# Single-residue changes in a minibinder against an Imm-5-like domain-containing protein

The target was a bacterial Imm-5-like domain-containing protein.

Target sequence: MEKPKIKILDNSVLRAELFELTKNVSQIQLANWAMNCAKHILNLSPIEINLNVVNLGFQTNILWQNQNATVHEVRQIGFKIHEEARNTENEIAKNVLRTIGQAVAVGHMKEHAMVCSDYAIKTIQLHSENNLETITSERQWQIDELKKILNEKI

Starting minibinder sequence: NPPMTDADLEEIAPGLDPELAAHLRRVMANRPPGMTAAEVLRQVTRDYLRRHPPTTASPGPTPATEEEKTRALEEQVRRELAEDGEDQ

Computed backbone of the complex, before any changes:
Amino acid sequence: MEKPKIKILDNSVLRAELFELTKNVSQIQLANWAMNCAKHILNLSPIEINLNVVNLGFQTNILWQNQNATVHEVRQIGFKIHEEARNTENEIAKNVLRTIGQAVAVGHMKEHAMVCSDYAIKTIQLHSENNLETITSERQWQIDELKKILNEKI
Amino acid sequence: NPPMTDADLEEIAPGLDPELAAHLRRVMANRPPGMTAAEVLRQVTRDYLRRHPPTTASPGPTPATEEEKTRALEEQVRRELAEDGEDQ
């Protein structure tokens, strides 16, 4: 059984379902999905985060999907996002930035998509003060979103 | 995915700090013939990273095998958590 690489309060049944579903999608589809996961929790940050690094990160992900940025460029902006997370003291904002950084990193390795989803759950966990119903709803949303992407034409 | 357009660049600009947005507009205005909207944004991103380089040491090579990918991912996450002091 694949396990989360970060410590989170979670719905393990839904996480297992999500993990199996991710095996059926391309790296480009996962990059798009991971961006949506990050955007879904973005506004939970109680403080302003660095809009330049966030927006350039999302745009580099899109550029990479369209063959207009290299893996090296994806890695570079990703390192900058993680640097911003390291220097951010608010725990919710830090985990928002980590979610975004992992979403961008899907352009390097598709396996970052599940780590992105786990950091999104960590963000929900912190914001909801460990509310399992809210966490479960987010995992279900992640599953539903991935199903939508699978049904879109390429 | 449809090609990026100049209209897309104008939609991106408000989400950037005013200085970076102004830079984006300058690159758009002064672009060489044939430079696409995507290439403009790519250049702006390179300019930003040149002025604000990450302090992370150079990364190792991109892993090729599934075992190498798993190991690299685990190491990266472990490093992230150790740098933050979050994982007790």
């Amino acid at each position: 059984m694949e396990k989360p690489k970060i410590k989170i309060l979670d719905n393990s049944v839904l996480r297992a379902e999500l993990f199996e579903l991710t095996k059926n999608v391309s790296q480009i589809q996962l990059a798009n999905w991971a961006m949506n996961c990050a955007k879904h929790i973005l506004n939970l940050s109680p403080i302003e985060i660095n809009l330049n690094v966030v927006n350039l990160g999302f745009q580099t992900n899109i550029l990479w999907q369209n063959q207009n940025a290299t893996v090296h460029e994806v890695r570079q902006i990703g390192f900058k996002i993680h640097e911003e997370a390291r220097n951010t003291e608010n725990e919710i904002a830090k985990n928002v930035l980590r979610t975004i950084g992992q979403a961008v990193a899907v352009g390097h390795m598709k396996e970052h998509a599940m780590v992105c989803s786990d950091y999104a759950i960590k963000t929900i966990q912190l914001h909801s003060e460990n509310n399992l119903e809210t966490i479960t709803s987010e995992r279900q949303w992640q599953i539903d979103e991935l199903k939508k992407i699978l049904n879109e034409k390429i | 995915n449809p090609p990026m357009t100049d209209a897309d660049l104008e939609e991106i600009a408000p989400g950037l700090d005013p200085e970076l947005a102004a830079h984006l507009r300058r690159v758009m205005a002064n672009r060489p013939p044939g430079m696409t909207a995507a290439e403009v944004l790519r250049q702006v991103t390179r300019d930003y990273l040149r002025r604000h380089p990450p302090t992370t040491a150079s990364p190792g090579p991109t892993p090729a095998t599934e075992e190498e990918k798993t190991r690299a991912l685990e190491e990266q996450v472990r490093r992230e958590l150790a740098e933050d002091g979050e994982d007790q």

All structures and changes in binding described here were predicted by computation, and none was measured.

## Leu81Asp

With Leu81Asp engineered into helix 4, the binder was predicted to be about as tight a partner as before, and the starting design remained the incumbent. Leucine had rested against target Ile6, whereas aspartate hydrogen-bonded to target Gln102 and Tyr119. The pose shifted, bringing binder Thr70 onto target Phe79 but separating binder Pro59 from that ring and binder Pro63 from target Met109. The gains and losses may have cancelled.

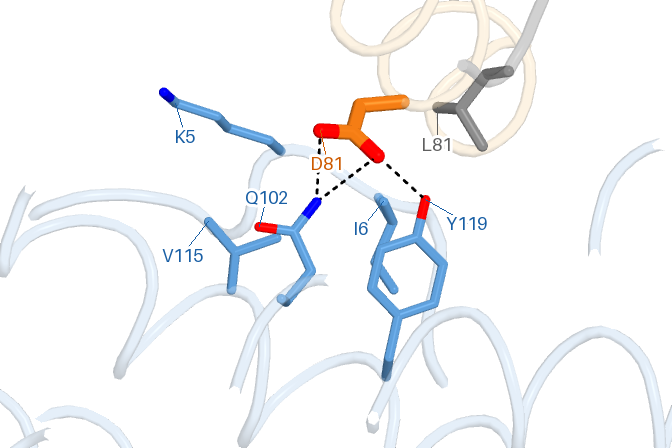
Leu81Asp, with the old side chain in gray, the new one in orange and target residues, including Ile6, Gln102 and Tyr119, in blue. Here and below, any dashes link polar atoms that lie close in one sampled model; the text counts only contacts that most of the models share.

## Pro14Lys

When Pro14Lys was introduced, the modelled complex was tighter, and this mutant became the incumbent. Neither residue made a lasting contact with the target from this position in helix 1. Elsewhere, binder Glu86 gained a salt bridge to target Lys122, binder Pro63 moved from target Met109 to His108, and binder Glu74 left target Lys5. The benefit was presumably indirect, perhaps because lysine suits a helix better than proline, which lacks a backbone amide hydrogen.

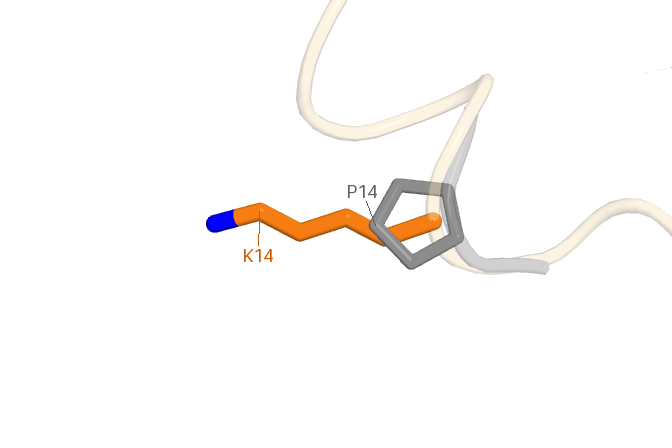
Pro14Lys, with no target residue near enough to be drawn.

## Asn1Gln

The predicted effect of Asn1Gln on binding was neutral, and the change was not kept. The binder's N-terminal asparagine had hydrogen-bonded to target Gln65 and Asn66. Glutamine, longer by a methylene group, still lay against Asn66 but formed neither bond, suggesting that these bonds contributed little.

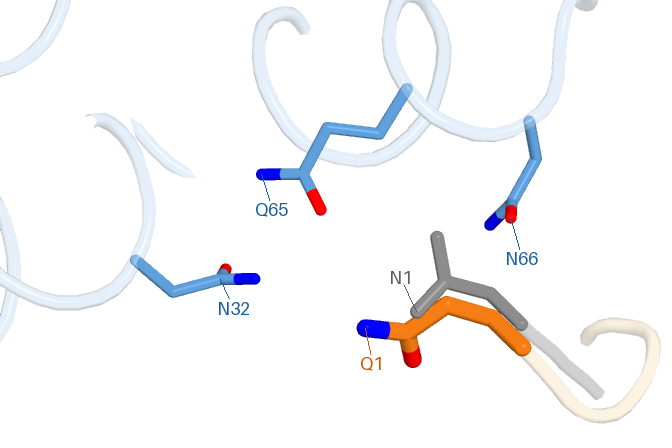
Asn1Gln beside target Asn32, Gln65 and Asn66.

## Pro53Lys

Within the binder, the Pro53Lys change left the computed affinity about the same, so proline stayed. In the loop between helices 3 and 4, both residues only grazed target Lys80 and Glu83, and the added positive charge formed no salt bridge with the glutamate. Binder Tyr48 gained a hydrogen bond to target Asn50 while binder Pro54 lost contact with target Lys80, with no evident net benefit.

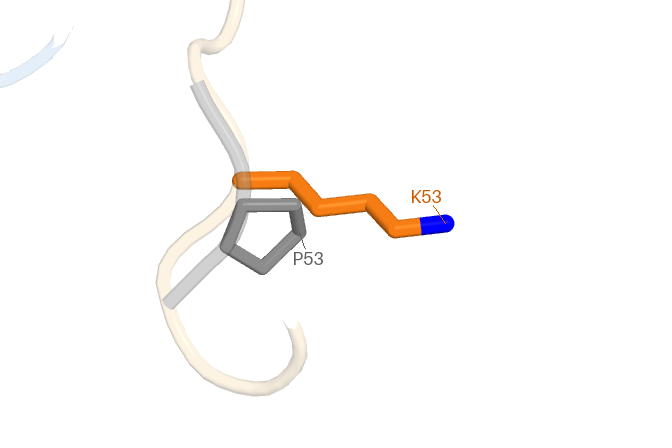
Pro53Lys, with no target residue within drawing distance.

## Ala38Leu

Engineering Ala38Leu into helix 3 made the binder a far looser partner in the prediction, and the incumbent was retained. Alanine had sat against Asn68 in a target loop. Leucine instead met target Leu63 and Asn66, while farther along the helix binder Leu49 lost contact with target Lys80. A methyl group probably allowed a close approach that the bulkier, branched side chain disturbed, even though it found a hydrophobic partner.

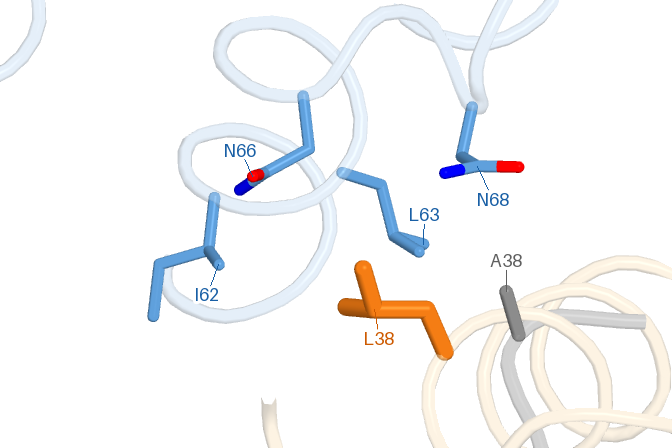
Ala38Leu among target Ile62, Leu63, Asn66 and Asn68.

## Glu80Asp

When Glu80Asp was introduced into helix 4, the predicted complex was tighter, and the change was carried forward with Pro14Lys. Glutamate had hydrogen-bonded to target His82, Gln102 and Tyr119. Of these bonds aspartate kept only that to His82, but it added a salt bridge to target Arg98, and binder Gln76 also came against target His82. The shorter side chain may have placed the same negative charge where it paired better with the arginine, outweighing the lost hydrogen bonds.

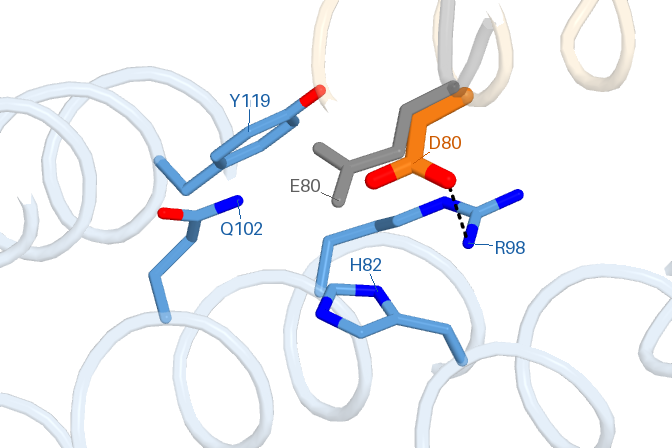
Glu80Asp with target His82, Arg98, Gln102 and Tyr119.

## Leu81Val

The computed effect of Leu81Val was favorable for binding, and this mutant became the incumbent. Valine lay against target Lys5 rather than Ile6, and the pose shifted. Binder Thr70 and Leu73 settled onto target Phe79 and the backbone of binder Thr55 hydrogen-bonded to target Arg86, while binder Pro63 left target Arg75.

Aspartate at this position had also shifted the pose, in an earlier background and without benefit, so a shorter side chain alone was an unlikely explanation. The nonpolar contact between binder Leu73 and target Phe79, which the aspartate mutant had not gained, may have contributed.

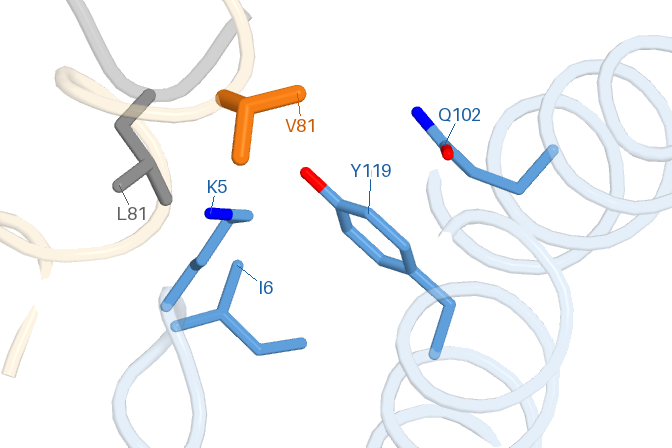
Leu81Val with target Lys5, Ile6, Gln102 and Tyr119.

## Val77Gln

Within helix 4, the Val77Gln change did not appreciably alter the binder's predicted affinity and was set aside. Valine and glutamine both rested against target Phe79 and His82. The methylene groups of glutamine apparently replaced the nonpolar surface of valine, while its amide found no hydrogen-bonding partner on the target.

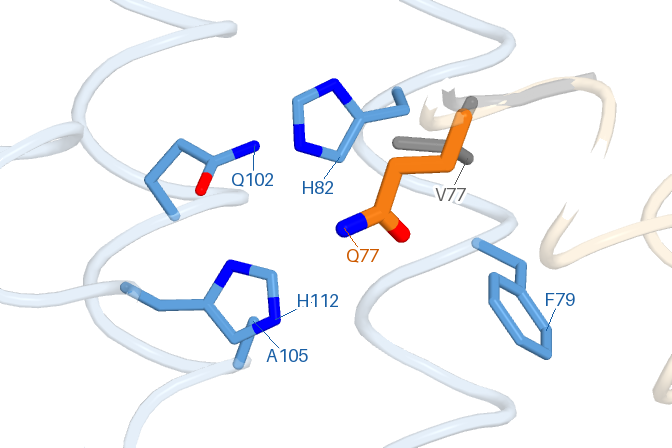
Val77Gln with target Phe79, His82, Gln102, Ala105 and His112.

## Glu66Arg

With Glu66Arg engineered into helix 4, the binder was modelled as an essentially unchanged partner, and the incumbent stood. Glutamate had made no persistent contact with the target. Arginine reached target His72 but formed no salt bridge, so the sign of the charge seemed to matter little at this peripheral position.

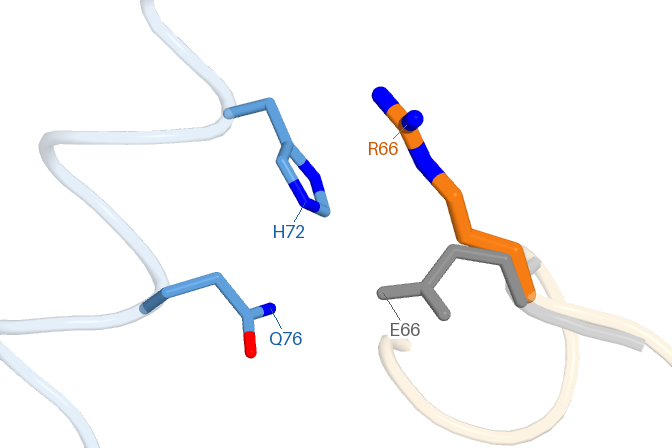
Glu66Arg near target His72 and Gln76.

## Asn1His

When Asn1His was introduced, the complex was predicted to be about as tight as before, and asparagine was retained. It had contacted target Asn66, whereas histidine hydrogen-bonded to target Asn32 and Gln65, lay against target Ile62 and made a backbone hydrogen bond with Asn66. As with glutamine, altered contacts here made little difference, possibly because ordering a mobile chain end costs about as much as its contacts return.

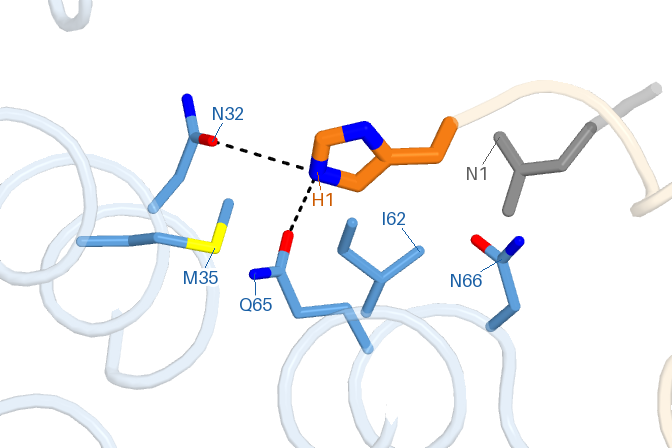
Asn1His, with the old binder laid onto the new pose, beside target Asn32, Ile62, Gln65 and Asn66.

## Gln88Trp

For Gln88Trp, the modelled effect on binding was neutral, and the change was not adopted. The binder's C-terminal glutamine had rested on target Lys7, which tryptophan merely brushed. A large aromatic ring generally helps when it can be buried, and this one appeared to find no pocket.

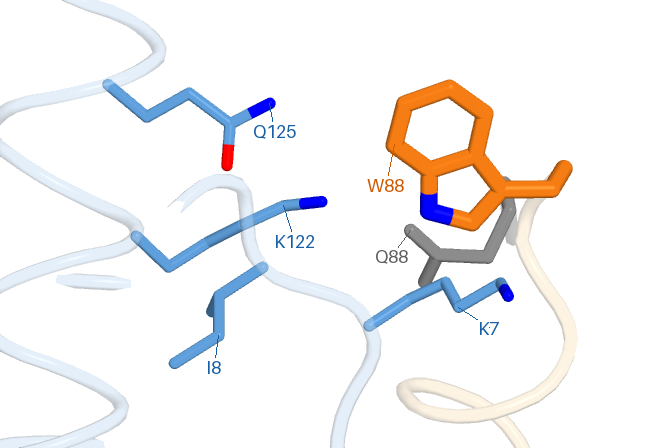
Gln88Trp with target Lys7, Ile8, Lys122 and Gln125.

## Asp84Leu

Within the binder, the Asp84Leu change decreased the predicted affinity and was discarded. From helix 4, aspartate had formed a salt bridge with target Arg98, hydrogen-bonded to target Tyr119 and contacted target Ile6. Leucine kept none of these interactions and only skimmed target Lys5. Binder Asp80 also lost its salt bridge to Arg98, suggesting that the two aspartates, a helical turn apart, held the arginine together.

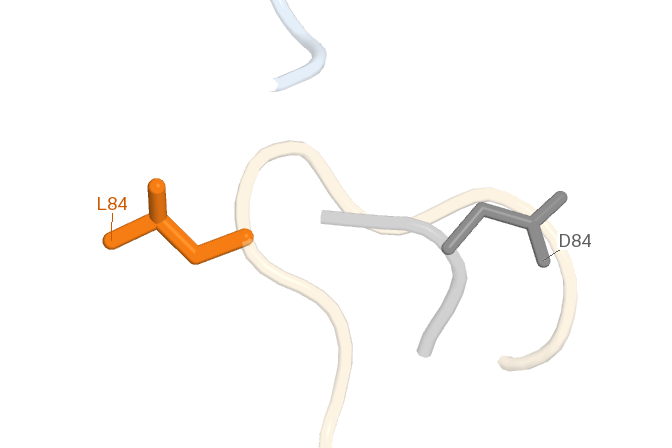
Asp84Leu, with the old binder laid onto the new pose and no target residue close enough to be drawn.

## Leu41His

Engineered into helix 3, Leu41His was predicted to leave the binder a comparable partner, and leucine was kept. Histidine preserved the contacts with target Gln59 and Leu63 and also reached target Leu56. The site thus accommodated a flat, more polar ring, whose wider contact may have offset the cost of removing it from water.

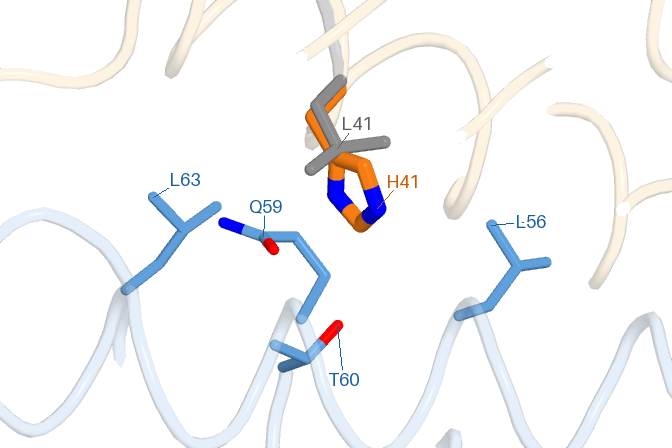
Leu41His against target Leu56, Gln59, Thr60 and Leu63.

## Glu74Tyr

When Glu74Tyr was introduced into helix 4, the computed complex was scarcely different in strength, and the incumbent remained. Glutamate had formed a salt bridge with target Arg75 and lain against target Phe79, and tyrosine kept only the latter contact. Either the salt bridge was worth little or contact between the aromatic rings compensated for it.

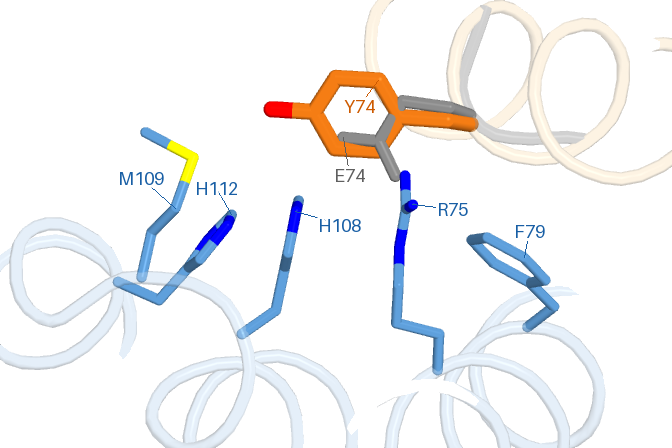
Glu74Tyr with target Arg75, Phe79, His108, Met109 and His112.

## Met4Val

The expected effect of Met4Val on binding was neutral, so methionine stayed. It had extended from the binder's N-terminal loop to target Leu63, which the shorter valine hardly reached. Binder Asn1 meanwhile gained contacts with target Asn32, Ile62 and Gln65. Given the tolerance already seen at position 1, this segment probably contributed little in either arrangement.

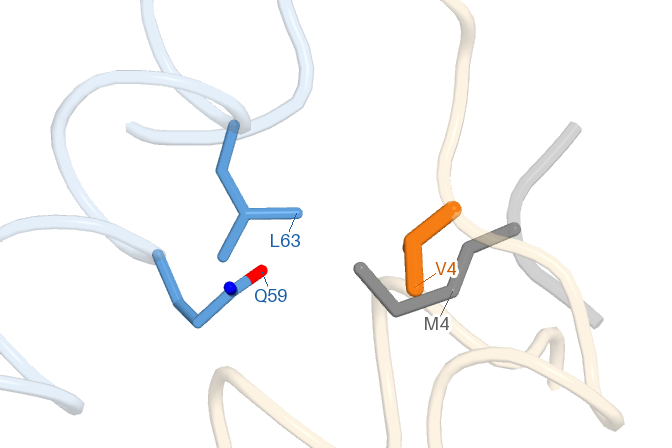
Met4Val near target Gln59 and Leu63.

## Leu20Lys

Within helix 2, the Leu20Lys change left the binder's modelled affinity about level and was not carried forward. Leucine had touched target Asn52 and Leu56, whereas lysine touched only Asn52. The lost hydrophobic contact appeared dispensable, perhaps because binder Tyr48 also covered target Leu56 in the incumbent.

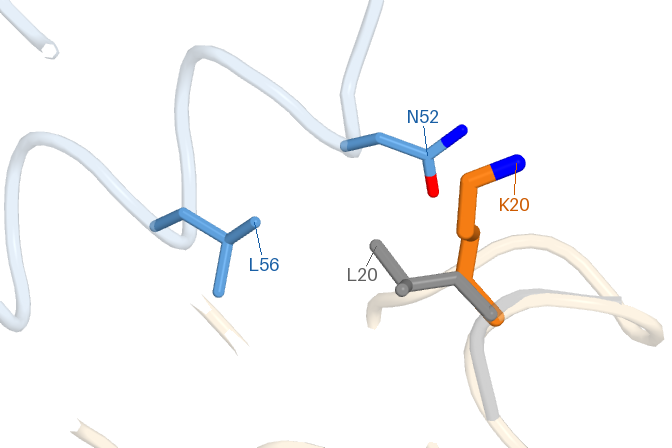
Leu20Lys beside target Asn52 and Leu56.

## Asp84Gln

With Asp84Gln engineered into it, the binder was predicted to be a looser partner, and aspartate was retained. Glutamine kept the contacts with target Ile6 and Tyr119 and hydrogen-bonded to target Asn95, Arg98 and Tyr119. Its neutral amide could not form the salt bridge to Arg98, however, and binder Asp80 again lost its own. Because leucine and glutamine shared these losses, negative charge rather than polarity alone was the likely requirement.

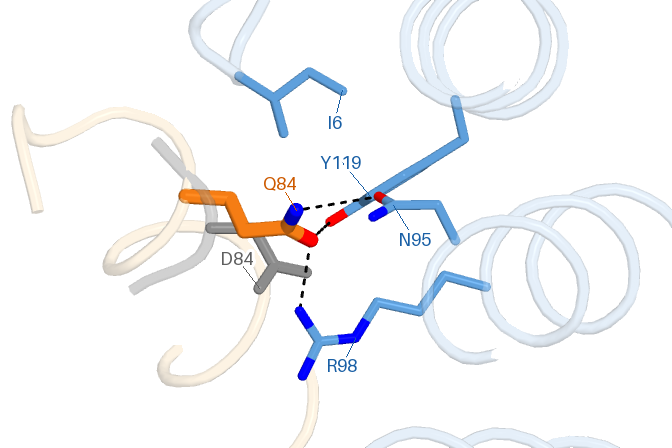
Asp84Gln with target Ile6, Asn95, Arg98 and Tyr119.

## Pro14Lys, Glu80Asp and Leu81Val together

The best design of the series carried Pro14Lys, Glu80Asp and Leu81Val. It was predicted to bind far better than the starting design, and its interface was modelled with confidence.

Final minibinder sequence: NPPMTDADLEEIAKGLDPELAAHLRRVMANRPPGMTAAEVLRQVTRDYLRRHPPTTASPGPTPATEEEKTRALEEQVRRDVAEDGEDQ

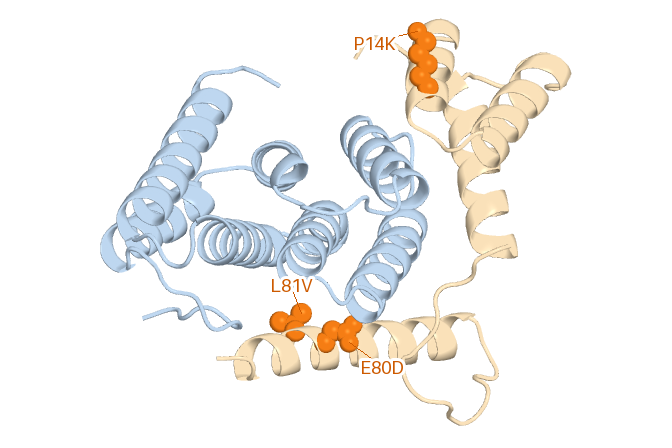
The whole final complex, with the target in pale blue, the binder in pale orange and the side chains that differ from the start as orange spheres.

The predictions favored a binder that presented negative charge to target Arg98 from helix 4. Aspartate was preferred over glutamate at binder position 80, where it ultimately paired with target Arg86 as well, and over both leucine and glutamine at position 84. Between them, valine was the best residue tried at position 81, in a pose that gathered binder Thr70, Leu73, Glu74 and Val77 around target Phe79. Positions 74 and 77 accepted other side chains that kept this contact. Away from direct contact, lysine was favored over proline at binder position 14.

In helix 3, the predictions favored the small Ala38 against target Asn68, with either leucine or histidine at position 41. Binder Arg42 and Arg46 paired with target Glu73, binder Leu49 lay against target Gln76, Ile77 and Lys80, and, in the loops, binder Asp17 and Thr55 hydrogen-bonded to target Asn52 and Glu83, respectively. These five positions were never varied, so their importance was inferred from the structure alone.

The changes to avoid, according to the predictions, were added bulk at binder position 38 and loss of the negative charge at position 84. Changes near the binder's termini or at positions 20, 53 and 66 brought no predicted gain, even when they added contacts.